Side-chain edits in a minibinder against a Saccharopolyspora DUF3558 domain-containing protein

Target sequence: MISDRGERYGYAVTVVRRCALMVPMMLLFTACAEPVTGEPVPAAGFRDEPTTSASTPTASPPEIDPCALLAPEDLAPFGGPAGHPHPDQPFPGACTHPLTNGPANAAAAGFYDPVAAVTERQPGGAAVDVEGRPAWLYCELVDAHQTCTAATSLGPDRSLLTMLTLRDASAADTADHLFGLTTAALRRLSPA

Starting binder sequence: SEEERKAEVARIIEEVREATGTDNIDLLIERLSELGLVPLFAMGPNEIIIILNTPDGESFYVSRDENGRLVVYTQEEFFALR

This is the structural model for those sequences.
């Protein structure tokens, strides 16, 4: 909530009011307690498919280290990295790179929730395309720091999340730089 | 110690609040930087948060509670809030 202004800037008022509908959801669950209606699914007894053991995805493909999604050269427009990257920031599966061009300035990249979930949480954002992928862009100004975030689709179940915070920067300028970082990260995820 | 550093961050948050009548973020960042902490902004689940990294590899997370006041958490505490 450091970014209350961002919600205002994002015109999130409508979504907030929707969430306050006070629907008594729990009361409706009792109506679904009629188990007799469900005819037994006879097909449930046909799980004699011998392929079950071969379906285990134990051999996961190597995932790129999130800290490698943004290289030092990608950060040069911001004065370069200010020290080492911080893995698992701001969340597990991401990496944050402090920047030299100002205190608290940072760039981040990582794997995140599907774009649809991000759109729901950030209704004031805008749909954009990055490298032919649907993405959701949202920016928030907290005092003097502009943070722009983009969730770019990596399929139906996750996104590439990129983030850039710059002091004393406009949303437009920060978003332009963020798209460059996003493109760089996407190229590292899409080996030729 | 991690507890001592967390308490120090909490005291600075209180000092800024008392000095300015609000949770002034720019002043907070300046004060934390003067102590050798490396503050940076990041996107939390719903809002922007401040992450504080120490030279010793500790990380603290500053975000607003249900009353809109800035609170400091350890990384473990913050990830458990999800």
């Amino acid at each position: 909530m450091i970014s209350d202004r961002g919600e205002r800037y994002g015109y999130a008022v409508t979504v907030v009011r929707r969430c306050a509908l006070m629907v008594p959801m729990m009361l409706l669950f009792t109506a679904c307690a009629e188990p007799v209606t469900g005819e037994p699914v006879p097909a449930a007894g046909f799980r004699d498919e011998p392929t079950t053991s071969a379906s285990t995805p134990t051999a996961s493909p190597p995932e790129i280290d999130p800290c490698a999604l943004l290289a030092p050269e990608d950060l040069a427009p911001f004065g370069g990295p200010a020290g080492h990257p911080h893995p698992d920031q701001p969340f597990p599966g991401a990496c944050t790179h402090p920047l030299t061009n100002g205190p608290a300035n940072a760039a981040a990249a990582g794997f995140y929730d599907p774009v649809a979930a991000v759109t729901e949480r950030q209704p004031g954002g805008a749909a954009v395309d990055v490298e032919g992928r649907p993405a959701w862009l949202y920016c928030e100004l907290v005092d003097a720091h502009q943070t722009c975030t983009a969730a770019t689709s990596l399929g139906p179940d996750r996104s590439l999340l990129t983030m850039l915070t710059l002091r004393d920067a406009s949303a437009a300028d920060t978003a332009d730089h963020l798209f460059g970082l996003t493109t760089a990260a996407l190229r590292r995820l899409s080996p030729a | 110690s991690e507890e001592e550093r967390k308490a120090e961050v909490a005291r600075i948050i209180e000092e800024v609040r008392e000095a300015t009548g609000t949770d002034n973020i720019d002043l907070l960042i300046e004060r934390l930087s003067e102590l050798g902490l490396v503050p940076l902004f990041a996107m939390g689940p719903n809002e922007i948060i401040i992450i504080l990294n120490t030279p010793d590899g500790e990380s603290f997370y500053v975000s607003r509670d249900e009353n809109g006041r800035l609170v400091v958490y350890t990384q473990e505490e913050f990830f458990a809030l999800r």

The target site combines strand residues, including Ala106, Val142, His145 and Met163, with loop residues such as Gln89, Pro90 and Asp143. The 82-residue binder meets it mainly through its first two strands. All structures and effects on binding described here come from computation, not experiment. Each variant edits the running best, initially the starting binder.

Does changing phenylalanine 41 to arginine improve, impair or maintain binding?

Prediction: It likely improves binding. On the first strand, Arg41 keeps the ring's contacts with target Ala104, Val142, His145 and Thr165 and adds backbone hydrogen bonds to Ala104 and Thr165. The strand may sit better, although backbone bonds do not require arginine. This edit is carried forward.

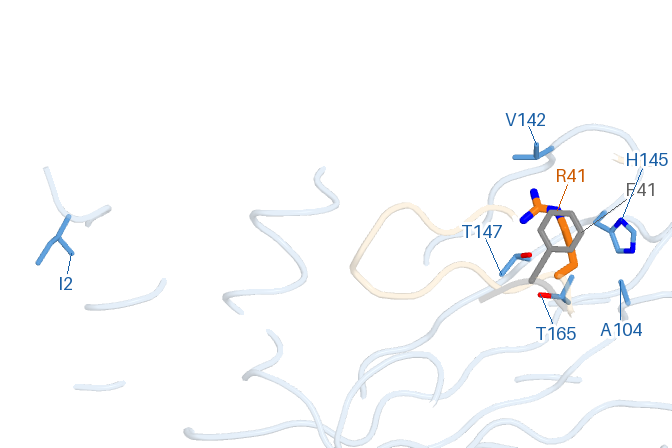
Phenylalanine 41 (gray) to arginine (orange), with target residues including Ala104, His145 and Thr165 in blue. Each close-up shows one of several predicted models, with close polar atoms joined by dashes; the discussion ignores those that don't recur across predictions.

Does changing isoleucine 48 to tyrosine and isoleucine 51 to glutamate reduce the binder's hold?

Prediction: Yes, greatly, and no reliable pose emerges. Both second-strand isoleucines lie against target Pro90, and Ile51 also meets Gln89. A bulky ring or a charge may suit this patch poorly.

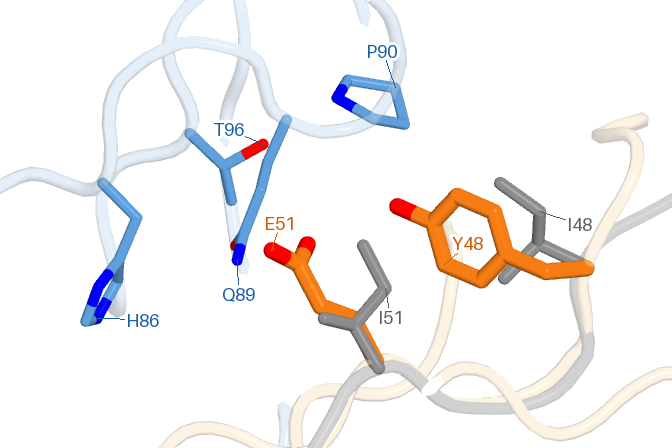
Isoleucine 48 to tyrosine and isoleucine 51 to glutamate, overlaid on the earlier pose near target Gln89 and Pro90.

Is changing threonine 22 to arginine, serine 33 to threonine and isoleucine 48 to proline bad news for binding?

Prediction: No, binding rises sharply. Position 48 trades target Pro90 for Glu140 and Val142, while loop position 22 and helix position 33 make no lasting contact. Proline's compact ring may fit well here, but its contribution is not isolated. All three edits are kept.

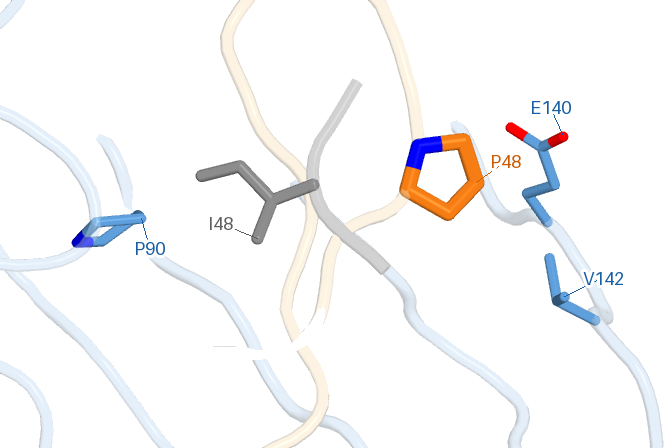
Isoleucine 48 to proline, with target Pro90, Glu140 and Val142.

Will the target be bound less tightly after changing arginine 41 to phenylalanine, alanine 42 to methionine and asparagine 53 to leucine?

Prediction: Yes, less tightly. Phe41 retains arginine's contacts and Met42 reaches target Pro90, but the nonpolar Leu53 cannot replace asparagine's hydrogen bond to target Gln89. The binder shifts, also separating Ser59 from target Gln89 and Phe79 from target Phe91 and Pro92.

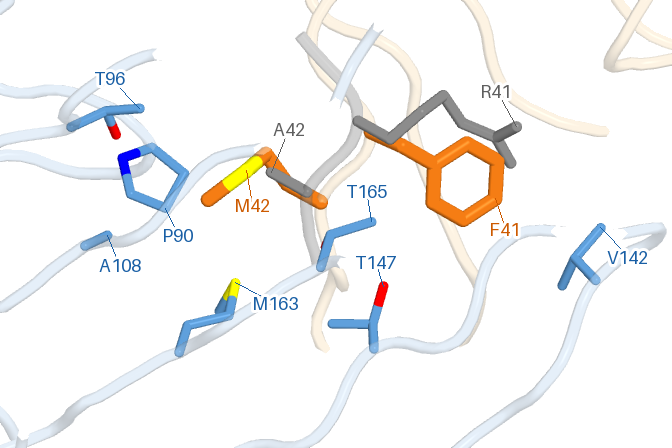
Arginine 41 to phenylalanine and alanine 42 to methionine, near target Pro90, Val142 and Met163.

Would changing leucine 40 to tyrosine hurt the binder's grip?

Prediction: No, binding should hold about steady. First-strand Leu40 rests against target Pro98 and Ala106. Tyrosine leaves Pro98 but hydrogen-bonds to target Gln89 and Thr96, apparently an even trade. The running best keeps leucine.

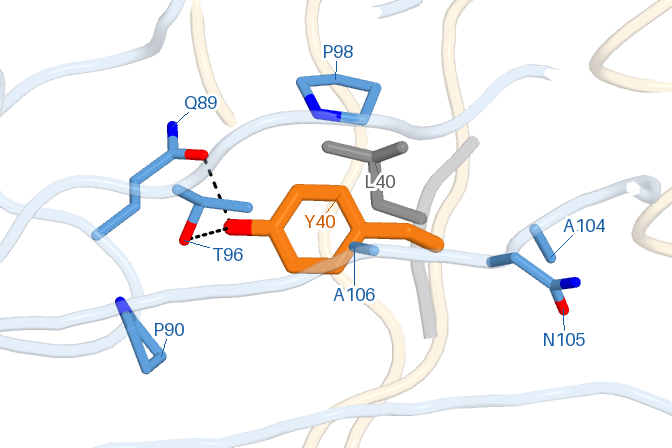
Leucine 40 to tyrosine, with target Gln89, Thr96, Pro98 and Ala106.

Does changing arginine 41 to phenylalanine, proline 48 to isoleucine and tyrosine 61 to phenylalanine improve, impair or maintain binding?

Prediction: It likely impairs binding severely. Position 41 loses its backbone bond to target Thr165, although Ile48 adds contact with target Thr147. Third-strand position 61 only grazes the target either way, so undoing two earlier edits is the likelier cause.

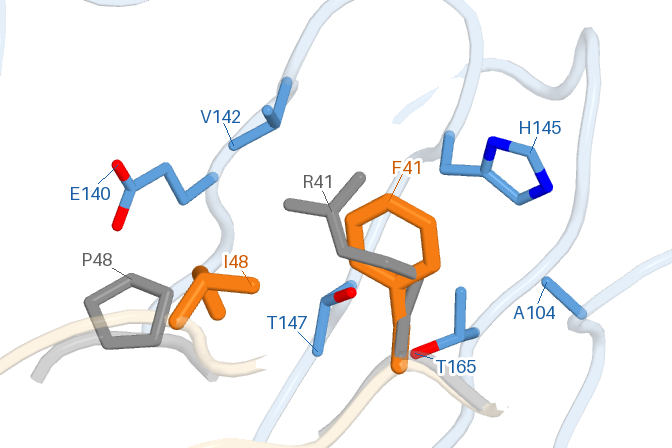
Arginine 41 to phenylalanine and proline 48 to isoleucine near target Val142 and Thr165, with the old binder overlaid on the new pose.

Does changing alanine 42 to phenylalanine reduce the binder's hold?

Prediction: Yes, greatly. First-strand Ala42 touches target Met163, while the ring also reaches Pro90, Ala106, Ala107, Ala108 and Thr165. More contact need not mean a better fit, and the ring may crowd a space suited to a methyl group.

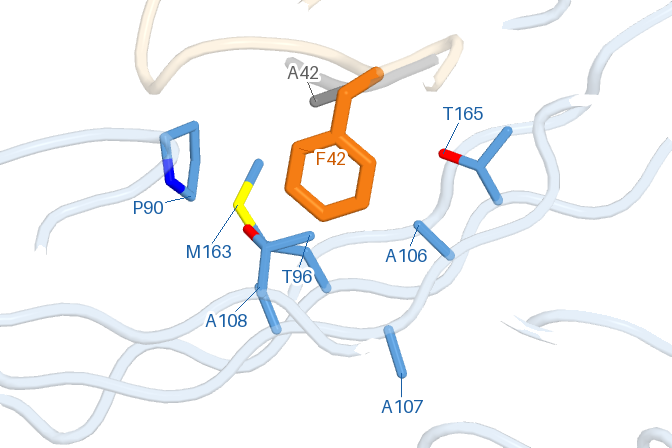
Alanine 42 to phenylalanine, among target Pro90, Ala106, Ala108 and Met163.

Is changing alanine 42 to phenylalanine and asparagine 53 to glutamine bad news for binding?

Prediction: Yes, binding suffers badly, and the binder cannot be placed with confidence. Phe42 is already damaging alone. Lengthening the amide at 53 might also disturb its hydrogen bond to target Gln89.

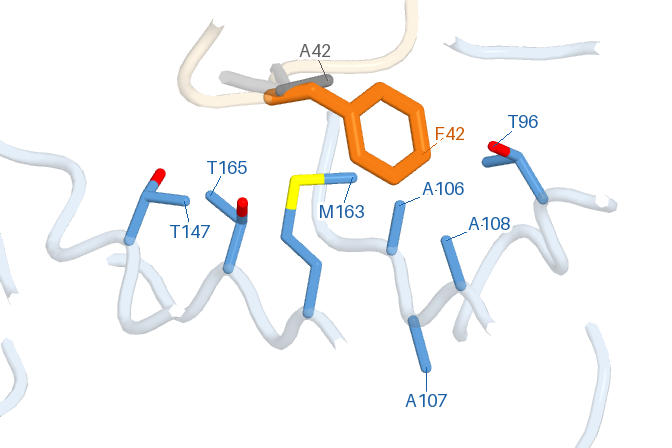
Alanine 42 to phenylalanine, overlaid on the earlier pose near target Ala106, Met163 and Thr165.

Will the target be bound less tightly after changing valine 9 to isoleucine and arginine 82 to glutamine?

Prediction: No, much more tightly. Neither position, in the first helix and at the chain's end, steadily touches the target. Elsewhere, binder Pro45 and Asn46 gain backbone hydrogen bonds to target Gln122, while Asp26 loses a salt bridge to target Arg167. The contacts do not readily explain the gain. Both edits are kept.

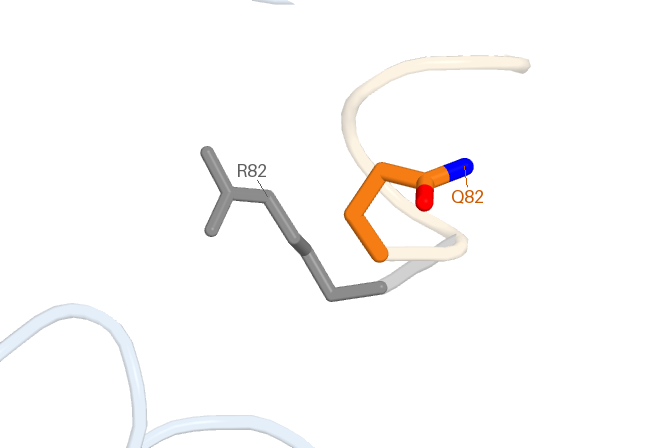
Arginine 82 to glutamine, with the old binder overlaid on the new pose and no target residue nearby.

Would changing isoleucine 29 to arginine, alanine 42 to proline and phenylalanine 79 to histidine hurt the binder's grip?

Prediction: Yes, it would weaken greatly. In a shifted pose, second-helix position 29 leaves target Ala104 for a salt bridge with Asp143, which binder Arg22 loses. Pro42 gives up target Met163, and third-helix His79 exchanges target Phe91 for Asp88. The new polar contacts may not repay the lost nonpolar ones.

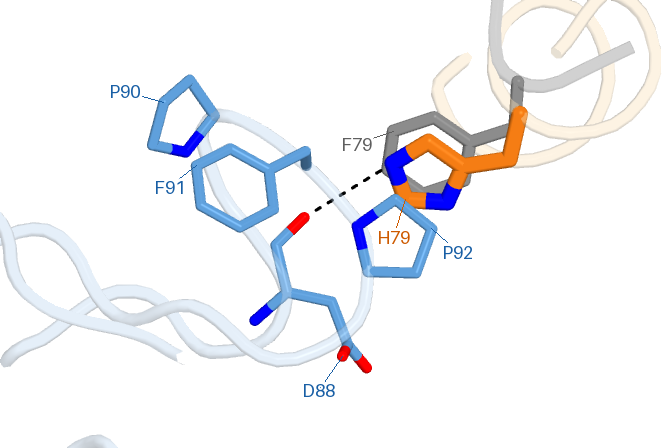
Phenylalanine 79 to histidine, with target Asp88, Phe91 and Pro92.

Does changing isoleucine 25 to valine, aspartate 26 to asparagine and isoleucine 51 to valine improve, impair or maintain binding?

Prediction: It likely impairs binding severely. Second-helix Ile25 and Asp26 hold the target's Asp143 and Ala144 loop through hydrogen bonds and close contact, whereas their replacements only brush it. The shorter Val51 loses target Pro90. Even conservative edits seem able to loosen two patches together.

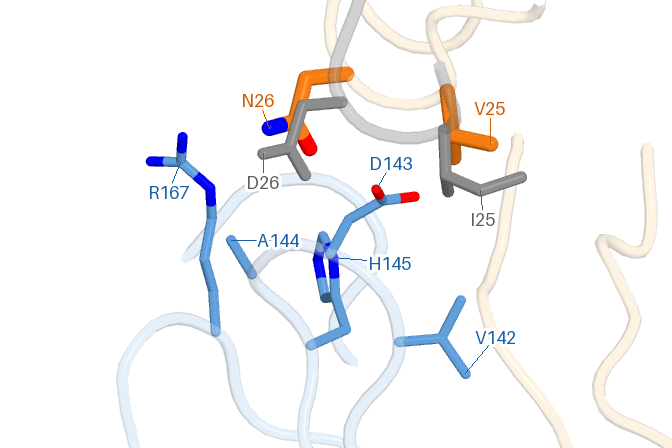
Isoleucine 25 to valine and aspartate 26 to asparagine, near target Asp143 and Ala144.

Does changing proline 39 to isoleucine reduce the binder's hold?

Prediction: Yes, greatly. Pro39 hardly meets target Ala104, while isoleucine reaches Thr96 and Ala106. However, the binder shifts, Leu40 loses target Pro98 and Ala106, and Arg41 loses its backbone bond with target Ala104. Proline's rigidity may position the first strand.

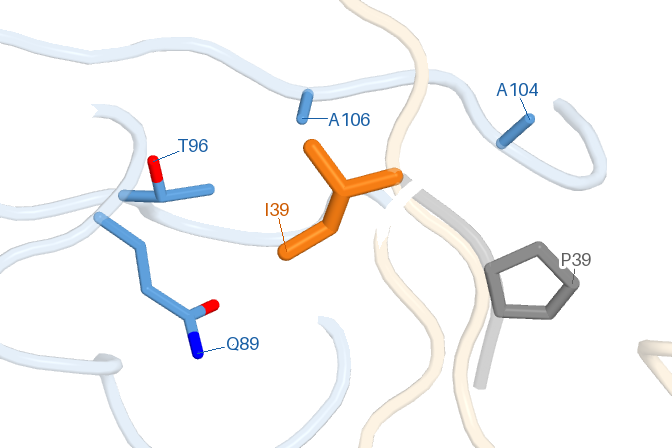
Proline 39 to isoleucine near target Thr96 and Ala106, with the old binder overlaid on the new pose.

Is changing proline 45 to serine bad news for binding?

Prediction: Yes, binding suffers badly, with no dependable pose. Pro45 bonds to target Gln122 through its backbone. Serine could do likewise, so the loss may reflect a more flexible loop.

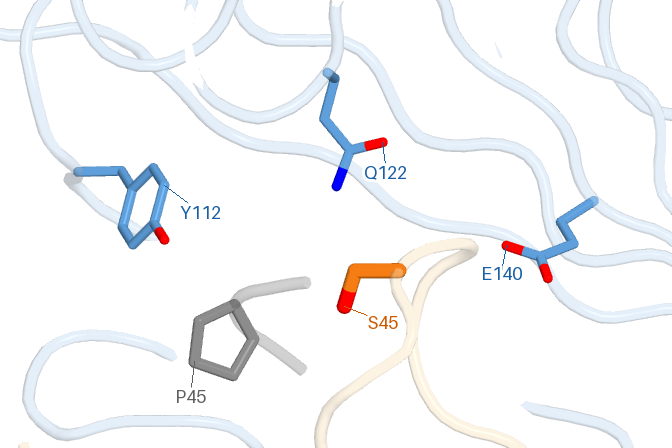
Proline 45 to serine, overlaid on the earlier pose near target Tyr112, Gln122 and Glu140.

Will the target be bound less tightly after changing alanine 42 to aspartate and isoleucine 49 to tyrosine?

Prediction: Yes, far less tightly, and the pose is uncertain. Ala42 sits against target Pro90 and Met163, nonpolar surroundings where a charge is probably costly. Second-strand Ile49 only skims Pro90, but its replacement may contribute too.

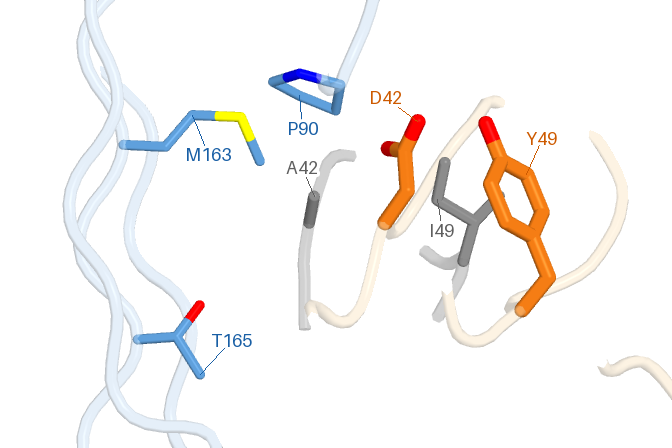
Alanine 42 to aspartate and isoleucine 49 to tyrosine, with target Pro90, Met163 and Thr165.

Would changing aspartate 26 to threonine, leucine 40 to glutamate and asparagine 46 to threonine hurt the binder's grip?

Prediction: Yes, it would weaken greatly. Thr26 removes a like charge beside target Asp143 but loses Ala144. Glu40 hydrogen-bonds to target His86 but leaves Pro98, and Thr46 swaps the bond to target Gln122 for contact with Arg121. No single edit can be blamed.

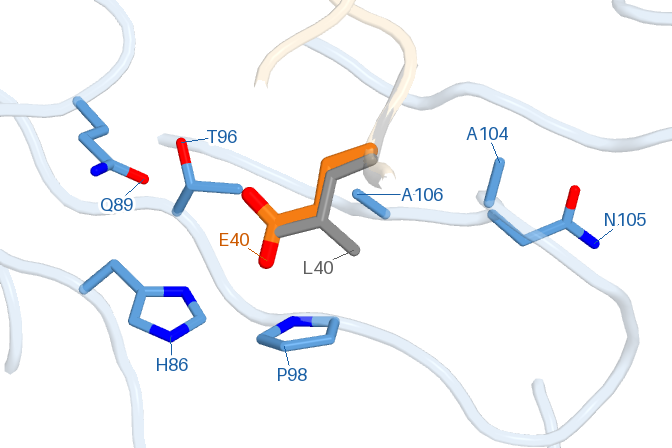
Leucine 40 to glutamate, with target His86, Pro98 and Ala106.

Does changing glutamate 47 to histidine, isoleucine 51 to serine and serine 59 to leucine improve, impair or maintain binding?

Prediction: It likely impairs binding severely, leaving no trustworthy pose. Loop residue Glu47 scarcely reaches target Glu140. More plausibly, Ser51 is too small to cover target Gln89 and Pro90, and third-strand Leu59 lacks the hydroxyl to bond with Gln89.

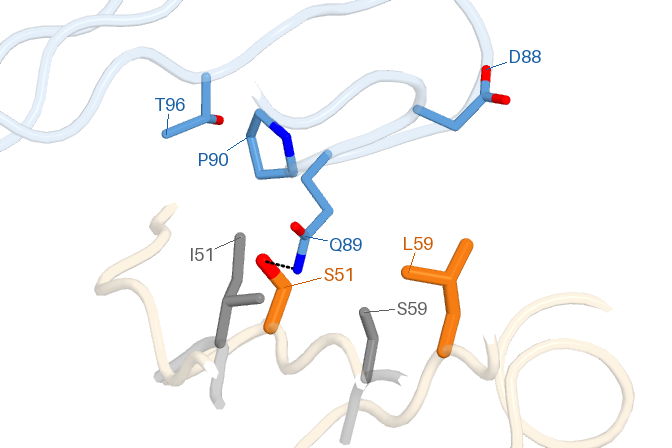
Isoleucine 51 to serine and serine 59 to leucine, near target Gln89 and Pro90.

Does changing aspartate 23 to asparagine reduce the binder's hold?

Prediction: No, the hold is essentially unaffected. This loop residue goes from grazing target Asp143 to making no lasting contact, so its charge seems unimportant. The running best keeps aspartate.

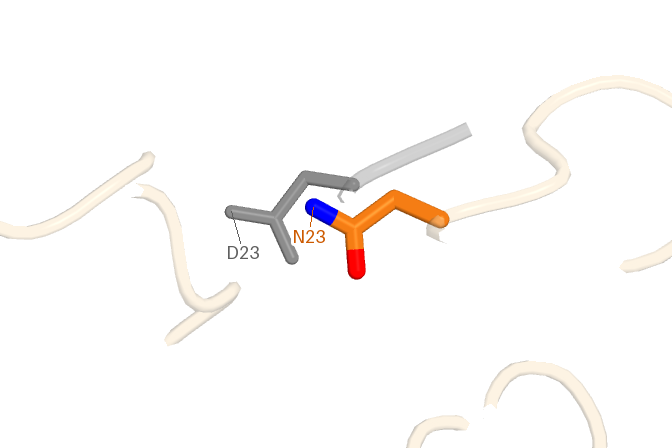
Aspartate 23 to asparagine, with no target residue close enough to show.

Is changing leucine 40 to tyrosine and proline 48 to asparagine bad news for binding?

Prediction: Yes, binding suffers. Tyr40 again bonds to target Gln89 and Thr96, while position 48 moves from target Glu140 to Val142. Binder Arg22 and Ile25 lose their bonds to target Asp143. Since Tyr40 alone is neutral in an earlier design, losing Pro48 is the likelier cause.

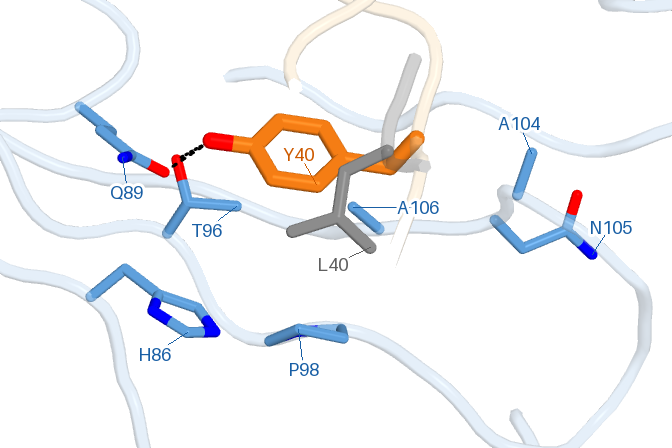
Leucine 40 to tyrosine, with target Gln89, Thr96 and Ala106.

The best design overall, predicted to bind far better than the start, carries valine 9 to isoleucine, threonine 22 to arginine, serine 33 to threonine, phenylalanine 41 to arginine, isoleucine 48 to proline and arginine 82 to glutamine.

Final binder sequence: SEEERKAEIARIIEEVREATGRDNIDLLIERLTELGLVPLRAMGPNEPIIILNTPDGESFYVSRDENGRLVVYTQEEFFALQ

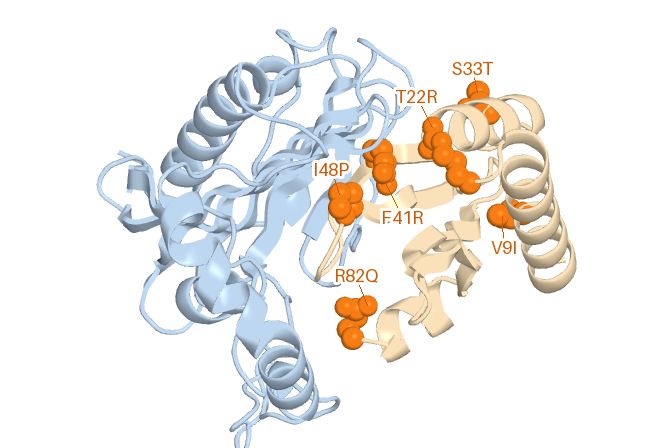
The final complex, with the target pale blue, the binder pale orange and the changed side chains as orange spheres.

The predictions favor a first strand with leucine or tyrosine at 40 against target Ala106, arginine at 41 with its backbone bonded to target Ala104 and Thr165, and a small alanine at 42 beside target Met163, which the binder's nonpolar Met43 also covers. They favor prolines at 39, 45 and probably 48, perhaps for shape, and Ile9 with Gln82 for reasons the contacts leave unclear.

On the less direct evidence of combined edits, they also favor nonpolar Ile51 on target Pro90, hydrogen-bonding Asn53 and Ser59 at target Gln89, aromatic Phe79 against target Phe91 and Pro92, and Arg22, Ile25 and Asp26 around target Asp143. They disfavor bulk, and probably charge, at 42, along with edits that add contacts while dislodging the first strand.